The target is a MaoC-like domain-containing protein from Eubacteriales. Its site is a patch of beta strands and adjoining loops, and the binder is an antibody Fv.

Target sequence: MKYALLQTVEAGASLIPVVKHLNQDKIDMFGVLSGATGSVHVDPVYCANSPFKTTLAHGFLTMAYASEMMELNFGMDWATSGEIEVKFIGQAHPGDTVLTQGTVTKAEERENGLYVECALTVLNQAGGNVMVGTASLIKKK

Starting design: VH: QVQLQQWGAGLLKPSETLSLTCAVYGGSISGYEWSWIRQPPGKGLEWIGEILIGAIKNYNPSLKSRVTMSVDTSKNQFSLKVSSVTAADTAVYFCARGDSEYYAMAVWGKGTTVTVSS VL: QSVLTQPPSASGTPGQRVSISCSGSSSLSDDSFVWWYQQLPGTAPKLLIFSNNKRPSGVPDRFSGSKSGTSASLAISGLRSEDEADYYCAAWDMSEVMYVFGTGTKVTVL

In silico complex, binder last:
């Protein structure tokens, strides 16, 4: 199922979440595809001597999970009118499970459709915040 | 060293709103997860929820419809409201700070006893 | 509703080893983390173990934690009278999006 589409778009509504299990293969693949092959992402020996002790998922990879959640809930309206702003406030590592969640914070009628604004967060399996932000779109009739 | 001081009305009637405040000393409220936990007399700990400025607030699903948490950054305080209280809300209420390194409640307030009368 | 189950009590004499179990097939998985808290009588809880088996600064190494699948354990070696307290495990439940405390174990030093 590609699009479940959020049924009730009103302030306070929870989005359908996205859950991902990370491993080094996924991080390496994203690095190759994106060109972001810095040692902090792909070199376990380098990271063992760093404060992080293990490699890190790219911030942009966790942002991609937020984009996936928005598309799942809003379909093509996300693709045509979506905007996103995030802060990377924690880390995700190989072996982590991350939960992307969102809540509608505004739903306002406009000439071109319903303006929807959401708060979003990516959490790790300890309940720690990895990424926080906002997203918006115009939901057409 | 970070210290938490908490206060609020300790005796309520059914249907009233519980309101508690936790003040943060020796550290900033920004950048940390803040939690409320309660403990009914003679019973175990129950997590109420957590707040991080800029993140989605997470509440215990069993309490979510009645709980509001907020932060006042100018006063370096965070607060809990629980609406429509009953005798089941009688407990000691703790505020706590999460630690990003531990992802756990590492610093606790001393607790506030709240009794909901008949 | 997620539940982390602990035995209601455990006891030992000074110098003995006491172990406390924590289990919850819905709340714990292979990639979950378990925390342990100590609550002395009349006081707030104190973080004792984080991330399954790590100790915060100031916690003696006679406290140790372990986790395997849907089960976790706290061990207290060299039991002392000041260890008489309530002990709670905890975990983050990803499906409920909540922090869950265990049912609690009262440790008595005989």
């Amino acid at each position: 199922m590609k699009y479940a589409l959020l049924q009730t778009v009103e302030a306070g509504a929870s989005l359908i979440p996205v859950v991902k299990h990370l491993n080094q293969d996924k991080i390496d693949m994203f690095g190759v595809l994106s060109g972001a092959t810095g040692s902090v992402h792909v070199d376990p020996v380098y990271c063992a001597n760093s404060p992080f002790k293990t490699t890190l998922a790219h911030g942009f990879l966790t942002m991609a999970y937020a984009s996936e959640m928005m598309e799942l809930n809003f379909g093509m309206d996300w693709a045509t009118s979506g905007e996103i702003e995030v802060k990377f406030i924690g880390q995700a590592h190989p072996g982590d499970t991350v939960l992307t969640q969102g809540t509608v914070t505004k739903a306002e009628e406009r000439e071109n459709g319903l303006y929807v604004e959401c708060a979003l967060t990516v959490l790790n399996q300890a309940g720690g915040n990895v990424m926080v932000g906002t997203a918006s779109l115009i939901k057409k009739k | 060293q970070v210290q938490l001081q908490q206060w609020g009305a300790g005796l309520l009637k059914p249907s009233e709103t519980l309101s508690l405040t936790c003040a943060v000393y020796g550290g900033s409220i920004s950048g940390y997860e803040w939690s409320w936990i309660r403990q009914p007399p003679g019973k175990g700990l129950e997590w109420i929820g957590e707040i991080l400025i800029g993140a989605i607030k997470n509440y215990n699903p069993s309490l979510k419809s009645r709980v509001t948490m907020s932060v006042d950054t100018s006063k370096n305080q965070f607060s809990l409201k629980v609406s429509s209280v009953t005798a089941a809300d009688t407990a000691v209420y703790f505020c706590a700070r999460g630690d990003s390194e531990y992802y756990a409640m590492a610093v606790w307030g001393k607790g506030t006893t709240v009794t909901v009368s008949s | 509703q997620s539940v982390l189950t602990q035995p209601p009590s455990a006891s030992g004499t000074p110098g003995q080893r006491v172990s406390i179990s924590c289990s919850g097939s819905s709340s714990l998985s292979d990639d979950s983390f378990v925390w342990w808290y100590q609550q002395l009588p009349g006081t707030a809880p104190k973080l004792l173990i984080f991330s399954n088996n790590k100790r915060p600064s100031g916690v003696p190494d006679r406290f140790s934690g372990s986790k395997s699948g849907t089960s976790a354990s706290l061990a207290i070696s060299g039991l002392r009278s000041e260890d008489e307290a309530d002990y709670y495990c905890a975990a983050w439940d990803m499906s409920e999006v909540m922090y869950v405390f265990g049912t609690g174990t009262k440790v008595t030093v005989l």

Numbering is sequential along each chain. All structures here are models, and every binding outcome is predicted from them rather than measured.

At the start, heavy-chain CDR-H2 lies against the target strands around Q101 and T121, while light-chain CDR-L3 covers target T97 and L99. Both chains meet the target loop running from Q125 to N129. Each candidate is made from the best design so far, the incumbent, and compared with it.

What happens when heavy-chain G54E + heavy-chain I56R + light-chain D31F are introduced together?

Result: This candidate is a poorer predicted binder, so the starting design remains the incumbent. There, heavy-chain I56 packs against target Q101, G102 and A119 to T121, heavy-chain G54 grazes target V132, and light-chain D31 hydrogen-bonds to target T97. The candidate cannot be placed reliably, so its contacts are unknown, and no single substitution can be blamed.

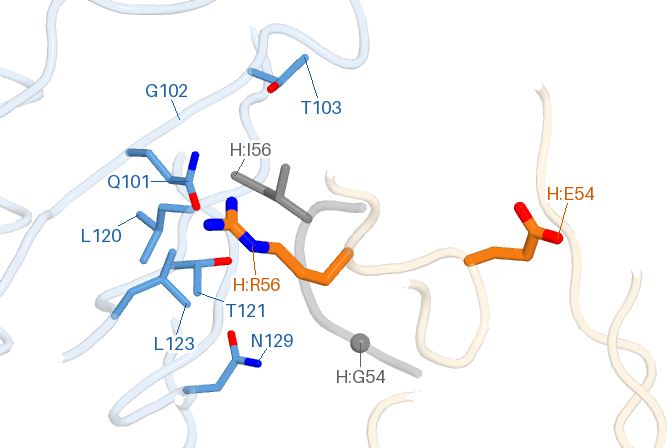
Heavy-chain I56R + G54E laid onto the earlier pose near target Q101, T121 and N129, with old side chains gray, new ones orange and target residues blue. Here and below, any dashes link polar atoms that lie close in one sampled model; the text counts only contacts that most of the models share.

How does light-chain F33Y, which adds a hydroxyl to a CDR-L1 ring, fare?

Result: Predicted affinity is lower, and the incumbent stays. The phenylalanine rests on target Q125, but the tyrosine version has no dependable modeled position, so contacts cannot explain the loss.

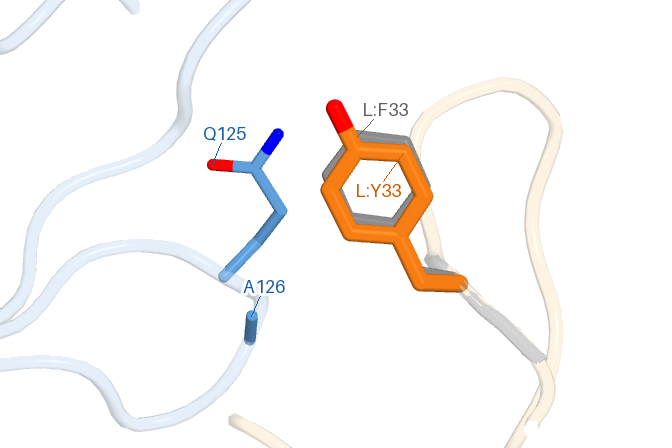
Light-chain F33Y beside target Q125 and A126.

What does heavy-chain N58H do in CDR-H2?

Result: It is expected to hurt and is set aside. The asparagine only brushes target Q101 and L123. Where the histidine ring would sit is unclear, because this complex is also uncertain.

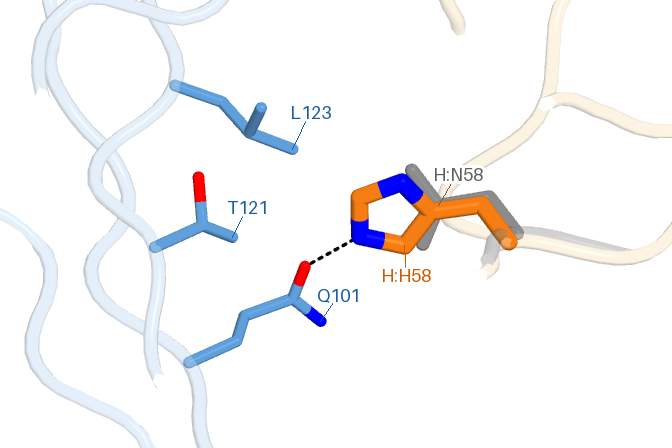
Heavy-chain N58H with target Q101, T121 and L123.

What follows from heavy-chain G98R in CDR-H3?

Result: The candidate is a better predicted binder and becomes the incumbent. Glycine makes no lasting contact, whereas arginine hydrogen-bonds to the backbone of target A126 and lies against G127. A long hydrogen-bond donor probably suits this loop's carbonyls. Elsewhere, heavy-chain I53 gains packing against target I89 and V132, heavy-chain N58 gains a hydrogen bond to target Q101, and heavy-chain I56 loses its backbone hydrogen bond to target T121.

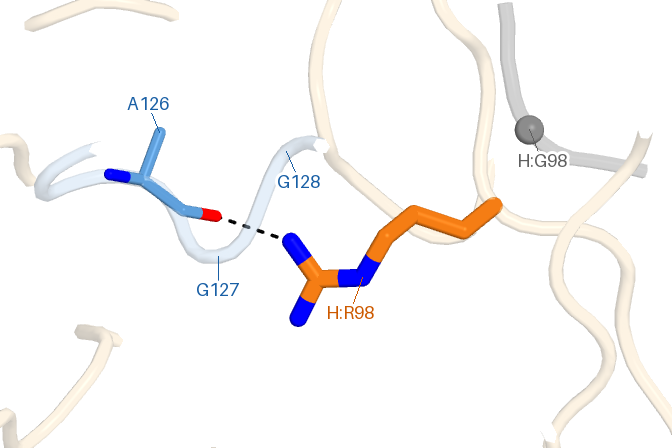
Heavy-chain G98R near target A126, G127 and G128.

How does CDR-H2 respond to heavy-chain I56P?

Result: Predicted affinity is higher, and the proline is kept. It covers target Q101, A119, L120 and T121, as isoleucine does, and adds G102, although heavy-chain I53 loses its packing against target I89 and V132. Proline restricts the backbone, which may hold the loop in a shape that fits these strands.

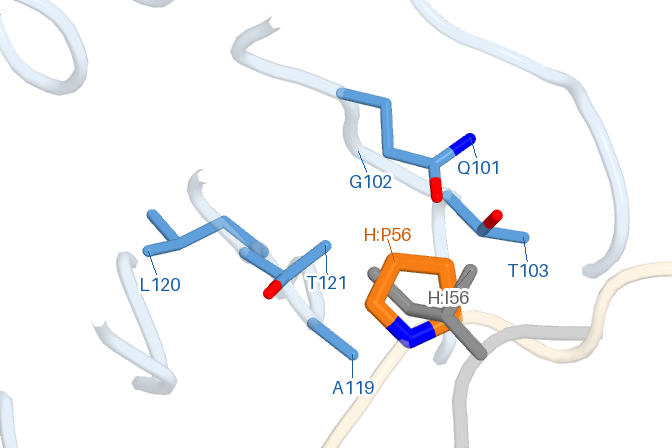
Heavy-chain I56P against target Q101, G102 and A119 to T121.

What difference does light-chain V97I, one extra carbon in CDR-L3, make?

Result: The substitution is predicted to be helpful and is carried forward. Valine rests on target L99, while isoleucine rests on Q101. The longer side chain may reach farther along this strand and fit it more closely.

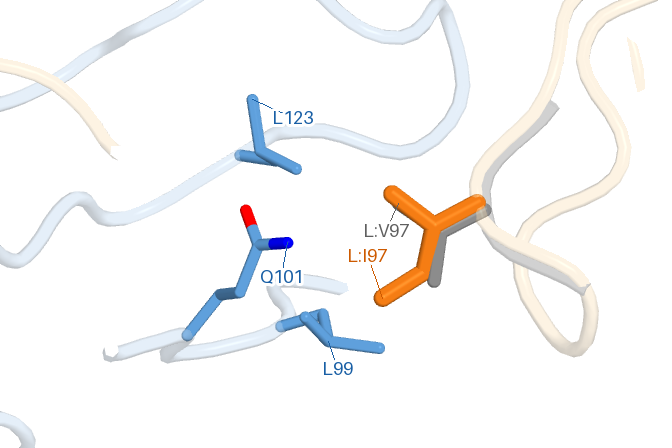
Light-chain V97I with target L99, Q101 and L123.

What does light-chain F33Y do on this incumbent?

Result: This time it is predicted to be harmless, but with no clear gain, phenylalanine stays. Tyrosine keeps the contact with target Q125 and adds A126. Its two different outcomes suggest that a substitution's effect depends on the design around it.

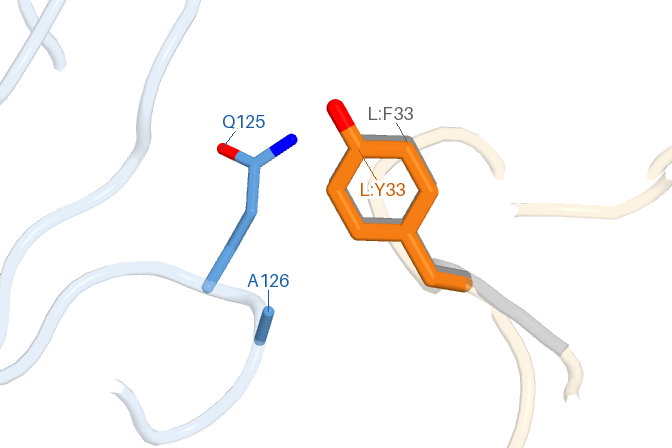
Light-chain F33Y next to target Q125 and A126.

What comes of heavy-chain L52S in CDR-H2?

Result: Predicted affinity is far lower, so leucine is retained. Leucine packs against target N129, which the short, polar serine hardly reaches. The lost packing is the likely cause, since even a polar target residue offers a surface for a nonpolar side chain.

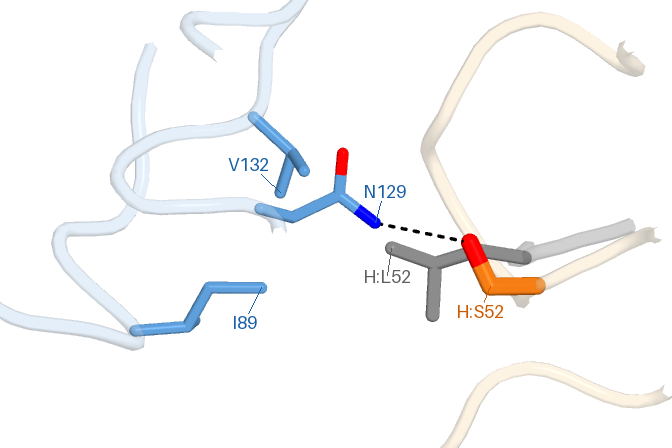
Heavy-chain L52S near target I89, N129 and V132.

How does heavy-chain G54K + heavy-chain R98E + light-chain F33V compare?

Result: This is a much poorer predicted binder, and it is dropped. Heavy-chain K54, like the glycine, only skims target A119, L120 and G133. Light-chain V33 meets target A126 where the phenylalanine meets Q125. Heavy-chain E98 loses arginine's hydrogen bonds to the backbone of target A126 and G127 and merely grazes G128. Glutamate cannot donate to carbonyls, making it a plausible culprit, but the effects are not separated.

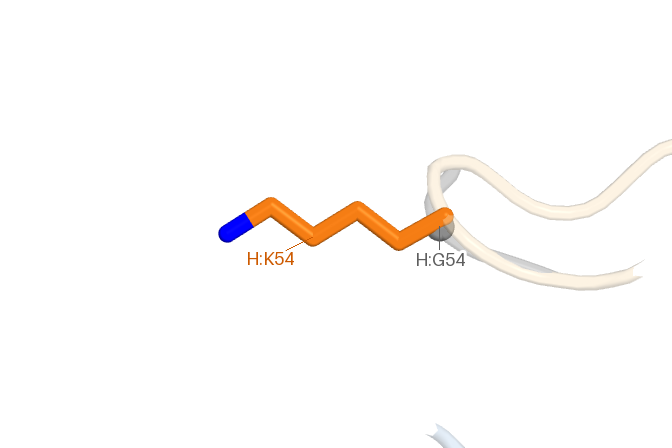
Heavy-chain G54K, with no target residue close enough to be drawn.

What about heavy-chain N58L + heavy-chain Y102S + light-chain W92F?

Result: Together they are expected to help, and all three enter the incumbent. Heavy-chain L58 gives up the hydrogen bond to target Q101 and only brushes Q101 and L123. Heavy-chain position 102, in CDR-H3, has no consistent contact before or after. In CDR-L3, light-chain F92 keeps tryptophan's packing against target A126 and G127 and adds Q125. Heavy-chain A55 also settles against target V132, and heavy-chain framework K64 hydrogen-bonds to target S14. The smaller ring may seat the target loop better, though no one substitution can take the credit.

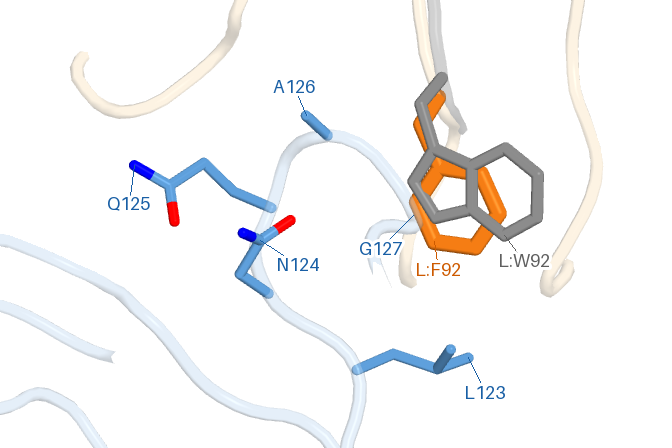
Light-chain W92F beside target L123 to G127.

What is the effect of light-chain Y99L in CDR-L3?

Result: Predicted affinity is about the same, and tyrosine stays. Its hydrogen bond to the backbone of target A126 gives way to a faint leucine contact. New packing by light-chain D31 against target T97 and light-chain F92 against target L99 may compensate, or the bond may contribute little.

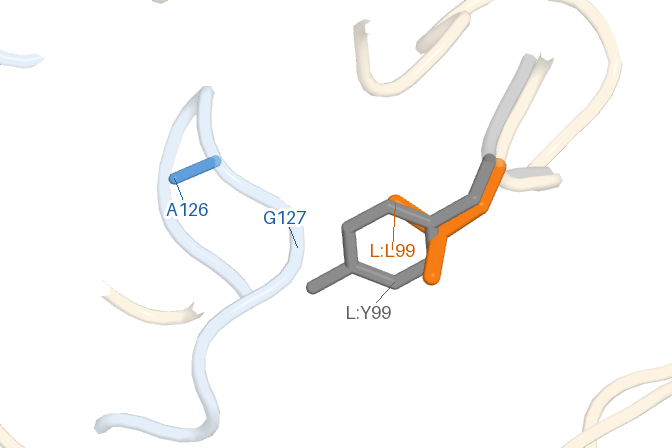
Light-chain Y99L with target A126 and G127.

How does light-chain M94W, in the same loop, turn out?

Result: It is predicted to be very harmful and is rejected. Methionine lies across target T97, V98, L99 and Q125. Tryptophan touches all of these plus N124, but light-chain F92 loses its packing against target Q125. The rigid ring may crowd a spot that flexible methionine fits, so touching more residues need not mean a better fit.

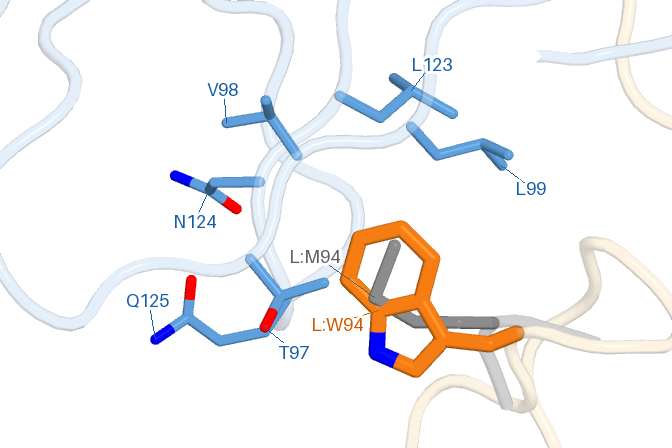
Light-chain M94W against target T97, V98, L99, N124 and Q125.

What does heavy-chain G54T change in CDR-H2?

Result: The candidate is a poorer predicted binder, so glycine remains. Both residues skim target V132 and G133, and threonine also grazes A119. These contacts explain little, but the loop may need a backbone shape that glycine adopts more easily.

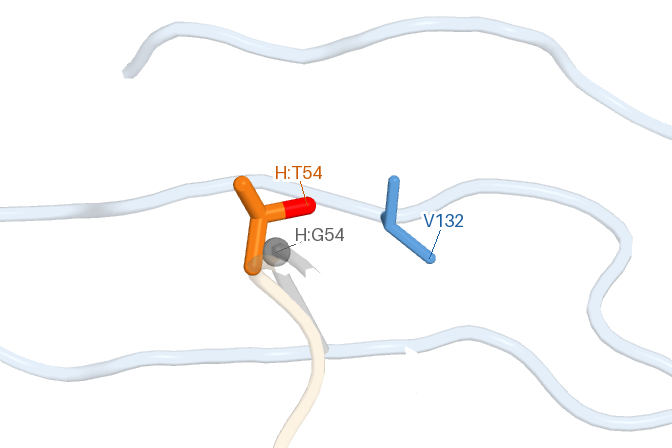
Heavy-chain G54T near target V132.

What happens with heavy-chain R98Y?

Result: Predicted affinity is lower, and arginine keeps its place. Arginine hydrogen-bonds to the backbone of target A126 and G127, while tyrosine bonds to that of A126 and G128 and rests on G128. Light-chain Y99 gains a bond to the target G127 backbone, but heavy-chain K64 and Y103 lose theirs to target S14 and N124, respectively. Tyrosine may satisfy the loop while shifting the wider interface.

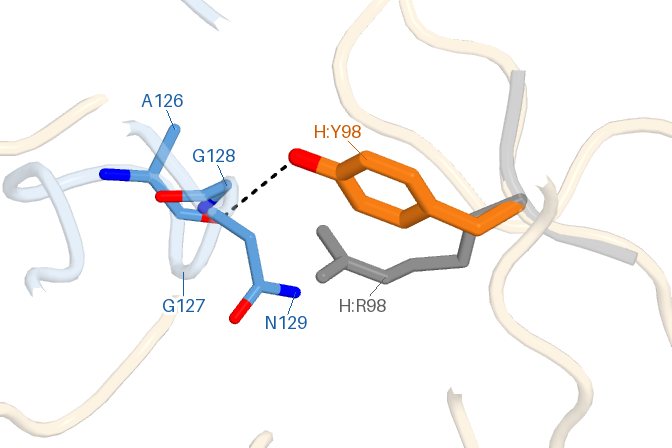
Heavy-chain R98Y beside target A126 to N129.

How does heavy-chain A55P fare in CDR-H2?

Result: It is expected to hurt and is not adopted. Alanine packs against target V132, while proline makes only glancing contact. A second proline beside heavy-chain P56 may bend the loop away from that strand.

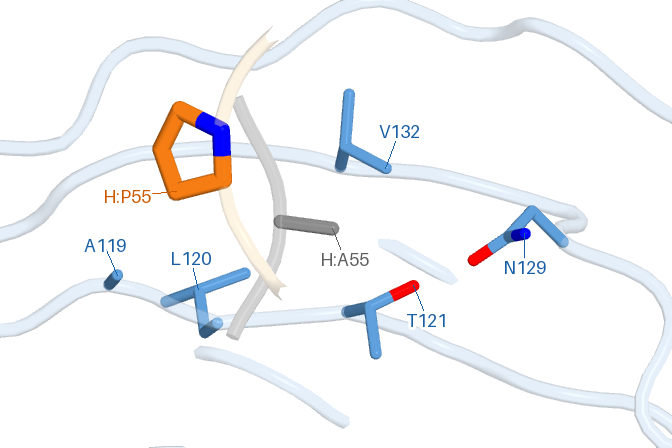
Heavy-chain A55P with target A119 to T121, N129 and V132.

What does light-chain Y99M do?

Result: Predicted affinity is essentially unchanged, and the incumbent stands. Like leucine, methionine loses the hydrogen bond to the target A126 backbone and scarcely reaches that residue. The two results together suggest this bond is dispensable.

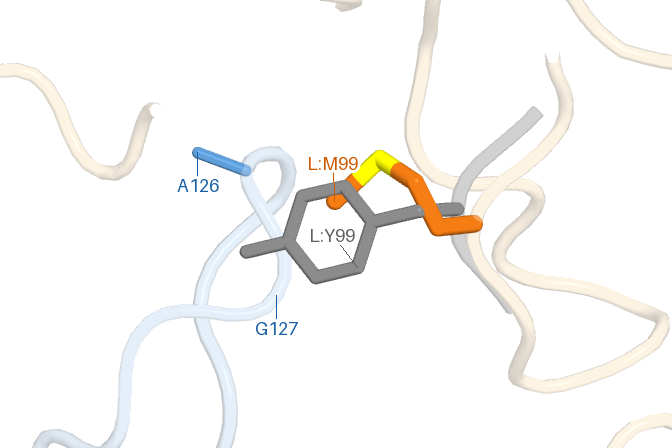
Light-chain Y99M near target A126 and G127.

The best design overall carries heavy-chain I56P + N58L + G98R + Y102S and light-chain W92F + V97I. It is a far better predicted binder than the start, and its interface is modeled with confidence.

Final design: VH: QVQLQQWGAGLLKPSETLSLTCAVYGGSISGYEWSWIRQPPGKGLEWIGEILIGAPKLYNPSLKSRVTMSVDTSKNQFSLKVSSVTAADTAVYFCARRDSESYAMAVWGKGTTVTVSS VL: QSVLTQPPSASGTPGQRVSISCSGSSSLSDDSFVWWYQQLPGTAPKLLIFSNNKRPSGVPDRFSGSKSGTSASLAISGLRSEDEADYYCAAFDMSEIMYVFGTGTKVTVL

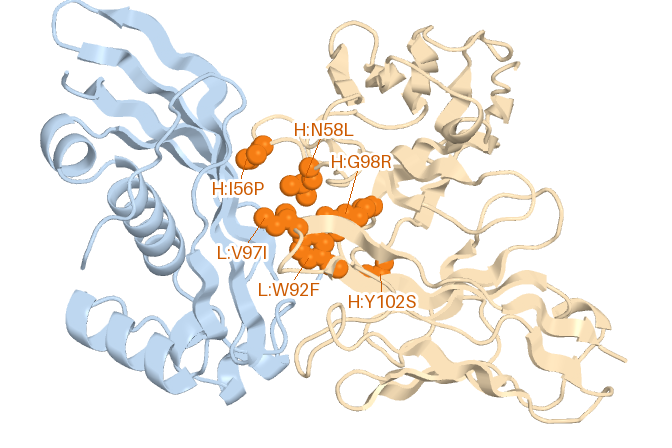
The whole final complex, with the target pale blue, the binder pale orange and side chains that differ from the start as orange spheres.

The predictions favor a binder that holds the target's Q125 to N129 loop with both chains while covering the neighboring strands. At the loop, they favor arginine at heavy-chain 98 to donate hydrogen bonds to the backbone, and leucine at heavy-chain 52 to pack against target N129. Aromatic rings at heavy-chain 103 and light-chain 33, 35 and 92 surround target A126, and heavy-chain E33 hydrogen-bonds to target N129, though their separate contributions are not established. On the strands, the predictions favor a compact heavy-chain G54, A55 and P56, flexible methionine at light-chain 94 and isoleucine at light-chain 97. Light-chain 99 tolerates leucine or methionine.

The predictions most strongly disfavor shrinking heavy-chain 52 to serine or enlarging light-chain 94 to tryptophan. In the heavy chain, they also argue against threonine at 54, proline at 55, histidine at 58 and giving up the arginine at 98.